The site on this DUF3297 family protein from Burkholderiales mixes hydrophobic strand residues with acidic and basic side chains and exposed backbone. A nanobody binding here has to cover the nonpolar surface while accommodating the charges around it. Every structure and binding outcome below is predicted, and none has been measured.

Target sequence: MSDTTRPPLPDHLSVDPRSPHFHREVCEHAIGIRFNGKERQDVEEYCVSEGWIKVPAGRTLDRKGRPLLIKLKGAVEAYYA

Starting nanobody: QVQLQESGGGLVQAGGSLRLSCAASGSDIILYKMGWYRQAPGKQRELVAVIGALRTKYADSVKGRFTISRDNAKNTVYLQMDSLRPEDTAVYYCNAKPESDSSVNYWGQGTQVTVSS

The two are predicted to dock like this:
Amino acid sequence: MSDTTRPPLPDHLSVDPRSPHFHREVCEHAIGIRFNGKERQDVEEYCVSEGWIKVPAGRTLDRKGRPLLIKLKGAVEAYYA
Amino acid sequence: QVQLQESGGGLVQAGGSLRLSCAASGSDIILYKMGWYRQAPGKQRELVAVIGALRTKYADSVKGRFTISRDNAKNTVYLQMDSLRPEDTAVYYCNAKPESDSSVNYWGQGTQVTVSS
């Protein structure tokens, strides 16, 4: 079965449309992230090959009003849900 | 500049189901963390569910009973509410928070859900 309705998941994806790693055609779908074997529901950016996710650091905002993100290193699985 | 309009609320018996809709206009919902919140009289507004590309999250009190979904072609977010309980009685609000600026929130007017025992 060819999945021509969903693009292959990229190695690196951000939900922020200002990022060069934003992909509209991917973000139109639901994507699950497991980090070190556990589901994460706070991911804003991931990279499978480099093994990290970026998640909000509490309520801290940067100078442009965006959440301050922290990088967590570990095993990353991304999949269409 | 997204505008949100909820519909689908009403009166339902315990154990019943309702489907709420949030029609968005002025911007694409994929650019936002979309969510449902609710507020019962005398209580603080609380998160019910949030959906985005990399996340689907539910409050513990609704997990397994409520399902959030989105239809990008219709620019609409849904909340399917099953196995309703009297404590689910509240005004339900649609919320949009830009992925690029989480300090901003856009809210709908709210829709009343009343669950009778």

Numbering runs sequentially along each chain, without an antibody scheme. Edits always refer to the binder, and target residues are labelled as such. Each candidate is made from the parent sequence, the best design up to that point.

The first candidate is E99→Y in CDR3, where the glutamate lies against target V15 and near the like charge of target E44. Compared with the parent sequence, it is predicted to bind more weakly. Tyrosine keeps the V15 contact and removes the charge, so the contacts do not explain the loss.

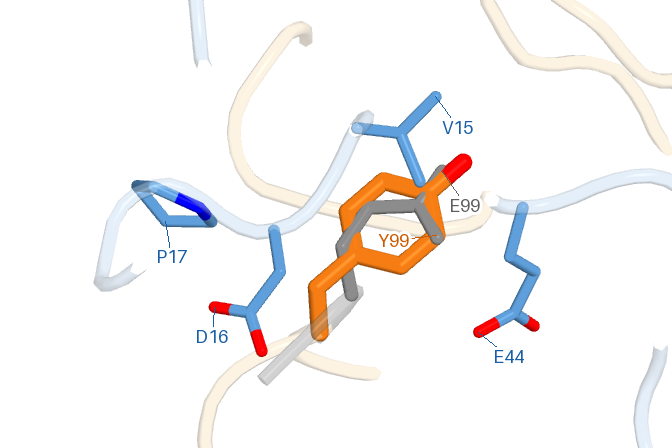
E99→Y near target V15, P17 and E44, with the old side chain gray, the new one orange and target residues blue. In every panel, a dashed line is a polar contact in that particular model; a bond that most other predictions lack is treated as absent in the text.

A53→L enlarges a CDR2 alanine that rests on target C27 and forms a backbone hydrogen bond with target I31. The modelled association is weaker than the parent's. Leucine reaches target V15 and binder S102 gains a backbone bond to target G65, but the I31 bond disappears and binder L54 and R55 lose target E44. The bulk probably displaces CDR2.

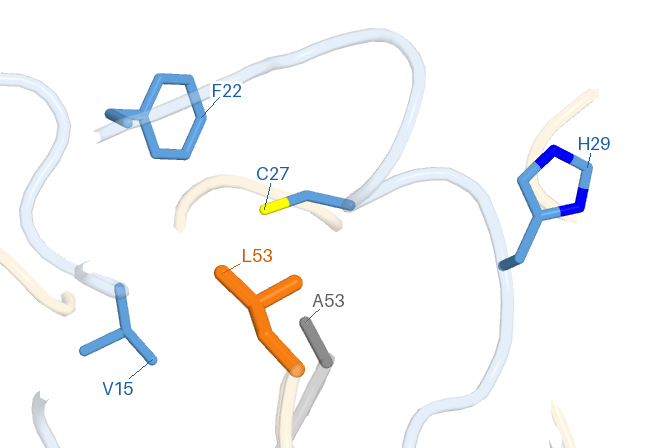
A53→L beside target V15, F22, C27 and H29.

I30→V + E99→R shortens a CDR1 residue lying on target R24 and E28 and reverses the charge near target E44. The predicted complex appears far less stable. No reliable pose emerges, so neither edit can be singled out.

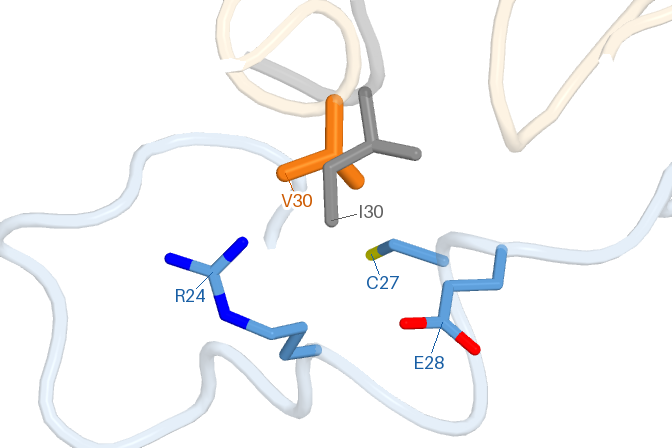
I30→V beside target R24, C27 and E28.

D28→G + I30→T replaces the CDR1 aspartate paired with target R24, along with the isoleucine on target R24 and E28. Following these edits, predicted binding is far weaker, and the binder's placement is uncertain. Losing both a charge partner and hydrophobic cover for R24 is a plausible cause.

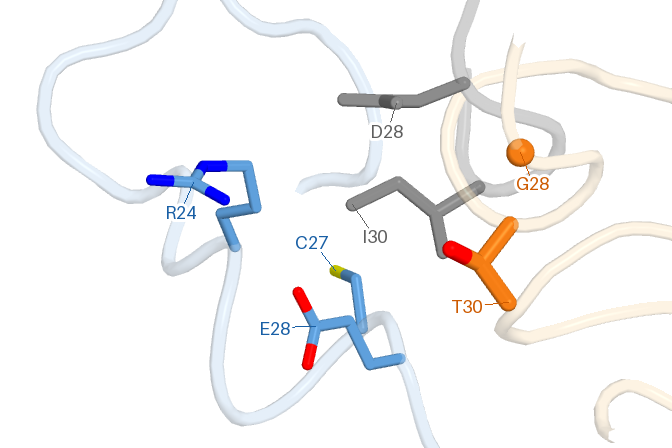
D28→G + I30→T beside target R24, C27 and E28.

I30→L + L54→M alters the same isoleucine and a CDR2 leucine nestled among target V15, I31, I33, V43, E44 and Y46. This candidate is predicted to bind more tightly and becomes the parent sequence. Binder L30 touches target F22 and R24, while M54 exchanges target V15 for L13 and keeps the rest. Flexible methionine may fit this hydrophobic patch better, though either edit could supply the gain.

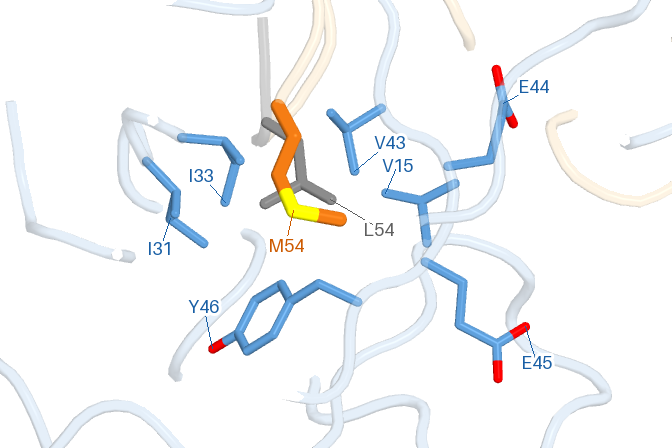
L54→M among target V15, I31, I33, V43, E44 and Y46.

D28→Y + R55→K removes the salt bridge to target R24 and changes a CDR2 arginine that only grazes target Q41, D42, E44 and P56. The computed interaction is much weaker than the parent's, with no dependable pose. The lost bridge is the likelier cause, since the other edit preserves charge at a marginal contact.

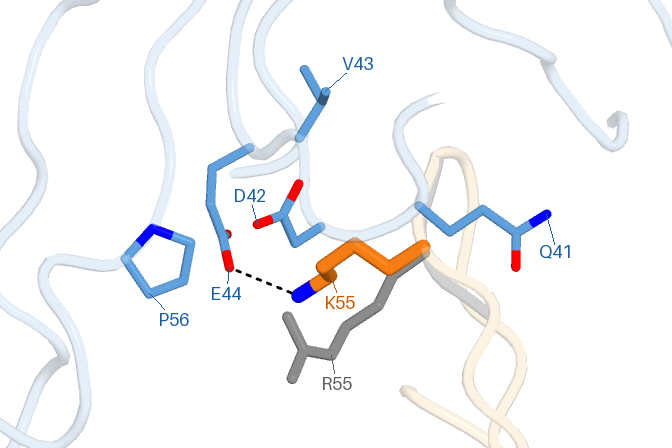
R55→K near target Q41, D42, E44 and P56.

E99→F returns to the glutamate on target V15, close to target E44. The modelled complex appears about as stable as the parent's, and the edit is not kept. Phenylalanine covers target V15 and P17 and makes a backbone-mediated hydrogen bond with R18, while binder L30 gains target C27. Neither the added contacts nor the removal of like charge brings a clear benefit.

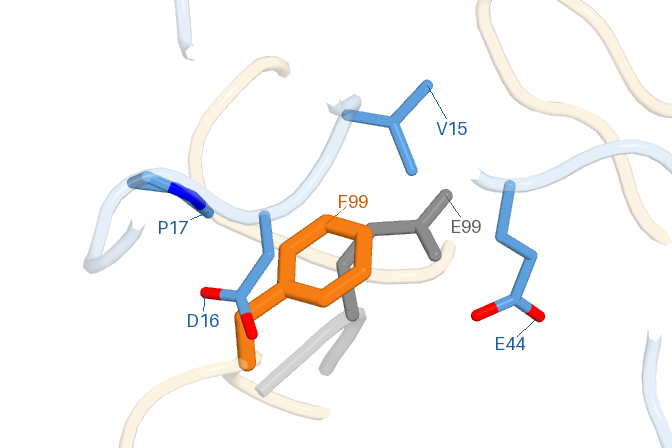
E99→F near target V15, D16, P17 and E44.

D28→F + A53→S changes the partner of target R24 and the alanine against target C27 and I31. With these edits, the binder is expected to bind far more weakly, and it cannot be placed reliably. Each D28 replacement has now accompanied a large loss, which suggests the salt bridge matters, although none was tested alone.

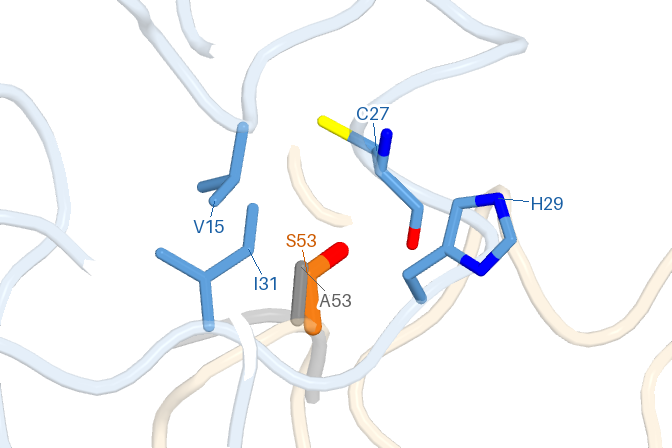
A53→S near target V15, C27, H29 and I31, with the variant laid onto the earlier design's pose.

L30→V + S100→W changes the leucine on target F22 and R24 and a CDR3 serine that touches and hydrogen-bonds with target R18. The prediction is tighter binding, and both edits enter the parent sequence. Binder V30 contacts target R24, C27 and E28, binder L31 picks up target F22, and W100 spreads over target P17 and R18. A broad ring suits proline and arginine surfaces, but the credit cannot be divided. Valine's acceptability here casts suspicion on E99→R in the earlier pair.

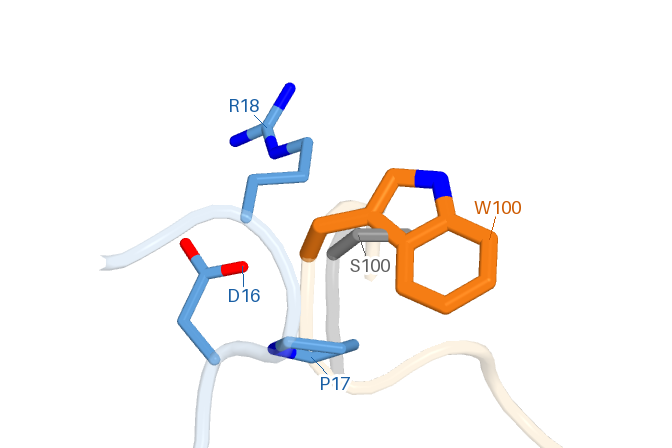
S100→W beside target D16, P17 and R18.

A53→M lengthens the alanine that sits on target C27 and bonds to the backbone of target I31. The predicted attachment is far weaker than the parent's, and no trustworthy pose results. As with leucine, there is probably too little room where the backbones meet.

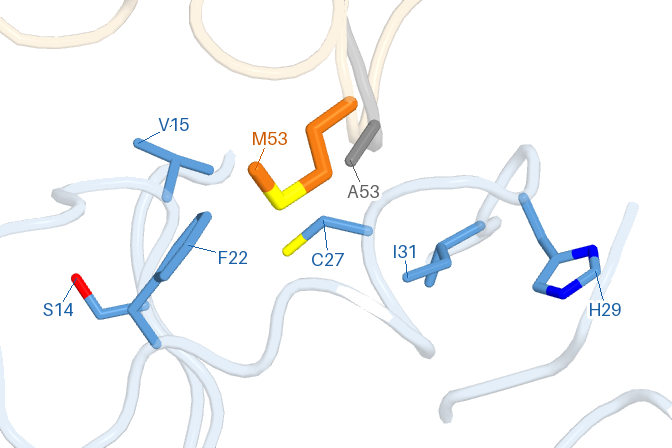
A53→M among target V15, F22, C27, H29 and I31.

S102→R replaces a CDR3 serine resting on target P67. The predicted complex appears more stable, making this the parent sequence. Arginine forms a salt bridge with target E44, lies along L61 and P67, and makes a backbone hydrogen bond with G65. Binder K33 and M54 lose their E44 contacts, but a long side chain offering both packing and a positive tip apparently more than compensates.

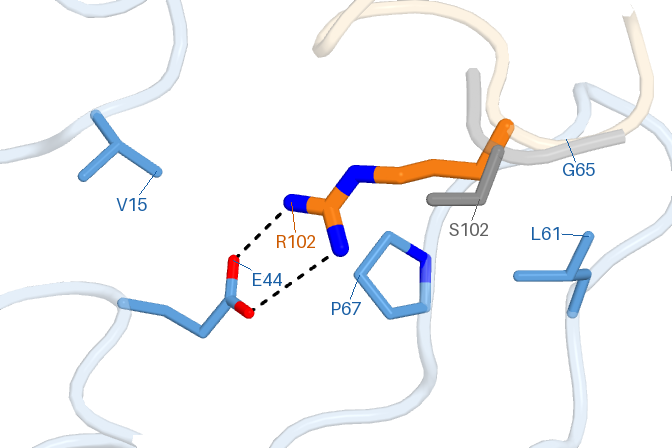
S102→R near target E44, L61, G65 and P67.

T56→S + R102→E changes a CDR2 threonine whose backbone bonds to target Q41, and the arginine spanning target E44, L61, G65 and P67. Following these edits, modelled binding is weaker. The Q41, G65 and P67 contacts survive, and binder K33 and M54 regain E44. However, E102 loses L61 and sets a negative charge beside E44, the likely cost.

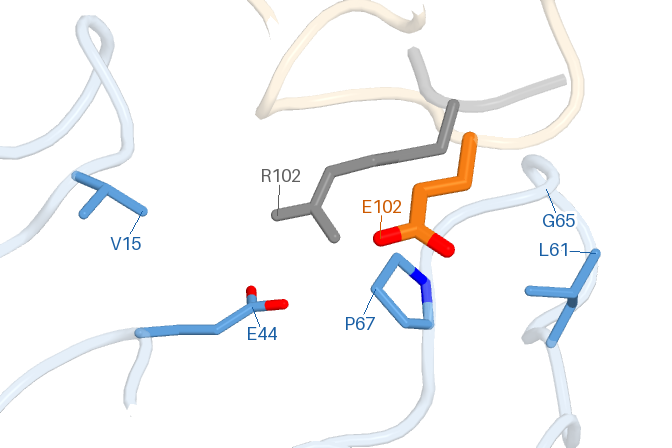
R102→E near target E44, L61, G65 and P67.

R102→S + V104→L removes that same bridging arginine and enlarges a CDR3 valine with no lasting target contact. Against the parent sequence, this candidate is predicted to bind less tightly. Serine holds only a hydrogen bond to the target G65 backbone, and leucine finds no steady partner. Binder K33 and M54 return to target E44, apparently without making up for the arginine.

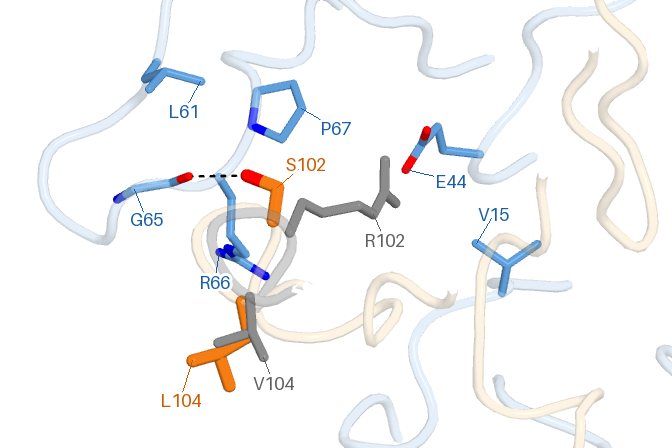
R102→S + V104→L with target E44, L61, G65, R66 and P67.

T56→N changes the threonine backbone-bonded to target Q41. The computed interaction is about as strong as before, and the parent sequence stays. Asparagine keeps the bond, as serine did, consistent with a contact that depends little on the side chain.

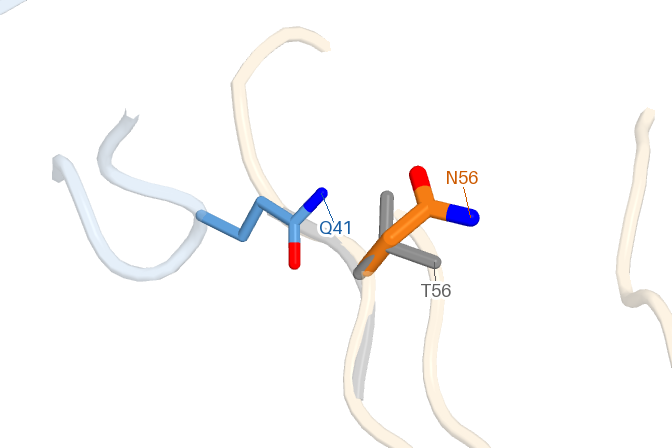
T56→N beside target Q41.

W100→F + R102→Y replaces the tryptophan on target P17 and R18 and the arginine paired with target E44. The modelled complex appears less stable. Phenylalanine still touches R18 but loses P17 and the hydrogen bond to R18. Tyrosine retains target L61, G65 and P67, with a neutral hydrogen bond to E44 in place of the salt bridge. The smaller ring, the missing charge or both may be responsible.

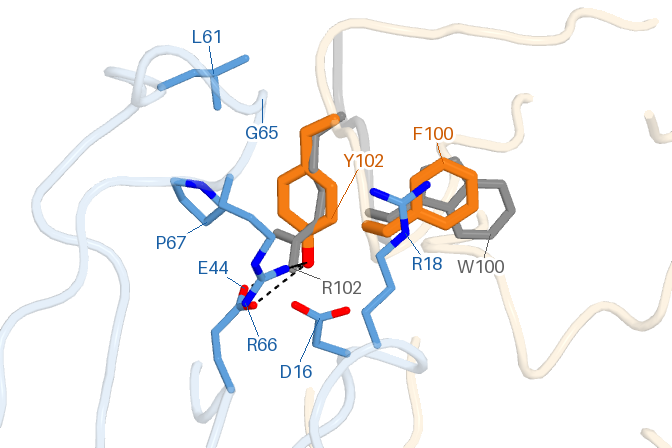
W100→F + R102→Y with target R18, E44, L61, G65 and P67.

R102→N alone replaces the arginine contacting target E44, L61, G65 and P67. After this edit, the binder is expected to bind more weakly. Asparagine keeps all but E44, which binder M54 touches again. This is the clearest sign that the salt bridge itself contributes.

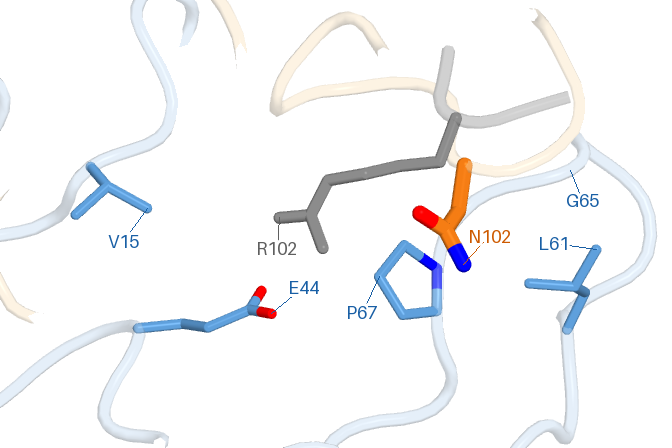
R102→N near target E44, L61, G65 and P67.

P98→S + R102→S changes a CDR3 proline with no persistent target contact, together with the arginine bridging to target E44. Predicted binding is far weaker than the parent's. Binder S102 only brushes target K64, binder E99 leaves target V15 and P17, and W100 gains target D16. The loss exceeds that of R102→S + V104→L, suggesting that proline helps hold the loop's shape.

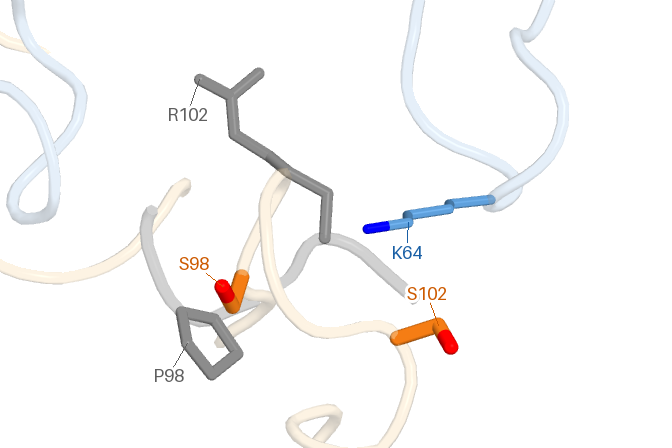
P98→S + R102→S near target K64, with the old binder laid onto the new pose.

R55→K + R102→A replaces two arginines paired with target E44, the first also lying on target D42 and the second on target L61 and P67. The modelled association is weaker than the parent's. Lysine merely skims target Q41, and alanine keeps only target G65 and P67. Binder K33 and M54 recover E44, which probably cannot offset the loss of both arginines.

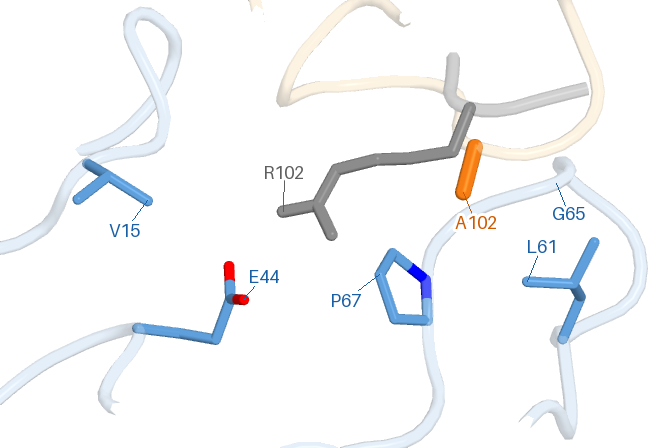
R102→A near target E44, L61, G65 and P67.

The best design overall carries I30→V + L54→M + S100→W + S102→R. It is predicted to bind far better than the starting nanobody, with a confidently modelled interface.

Final sequence: QVQLQESGGGLVQAGGSLRLSCAASGSDIVLYKMGWYRQAPGKQRELVAVIGAMRTKYADSVKGRFTISRDNAKNTVYLQMDSLRPEDTAVYYCNAKPEWDRSVNYWGQGTQVTVSS

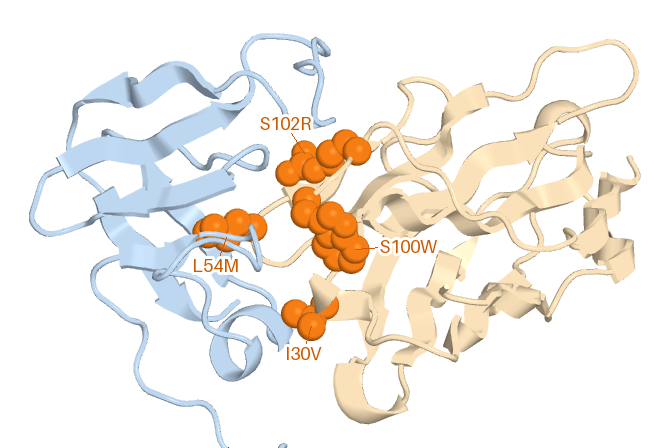
The final complex, with the target pale blue, the binder pale orange and side chains that differ from the start as orange spheres.

The predictions favor a binder with a small alanine at 53, leaving room for backbone pairing with target I31, next to a hydrophobic residue such as M54 on target L13, I31, I33, V43 and Y46. In CDR1 they favor an acid at 28 for target R24 and an aliphatic side chain at 30. In CDR3 they favor a broad aromatic at 100 over target P17 and R18, though the evidence at 28, 30, 54 and 100 comes from paired edits. The best-supported gain is arginine at 102, which crosses target L61 and P67 to pair with E44, as binder R55 also does. Binder framework residues R70 and N72 add hydrogen bonds to the target backbone from C27 to H29.

Position 56 appears tolerant, and removing the acid at 99 brings no predicted gain. The predictions argue against bulk at 53 and neutral or acidic residues at 102, and more tentatively against replacing binder D28 or P98.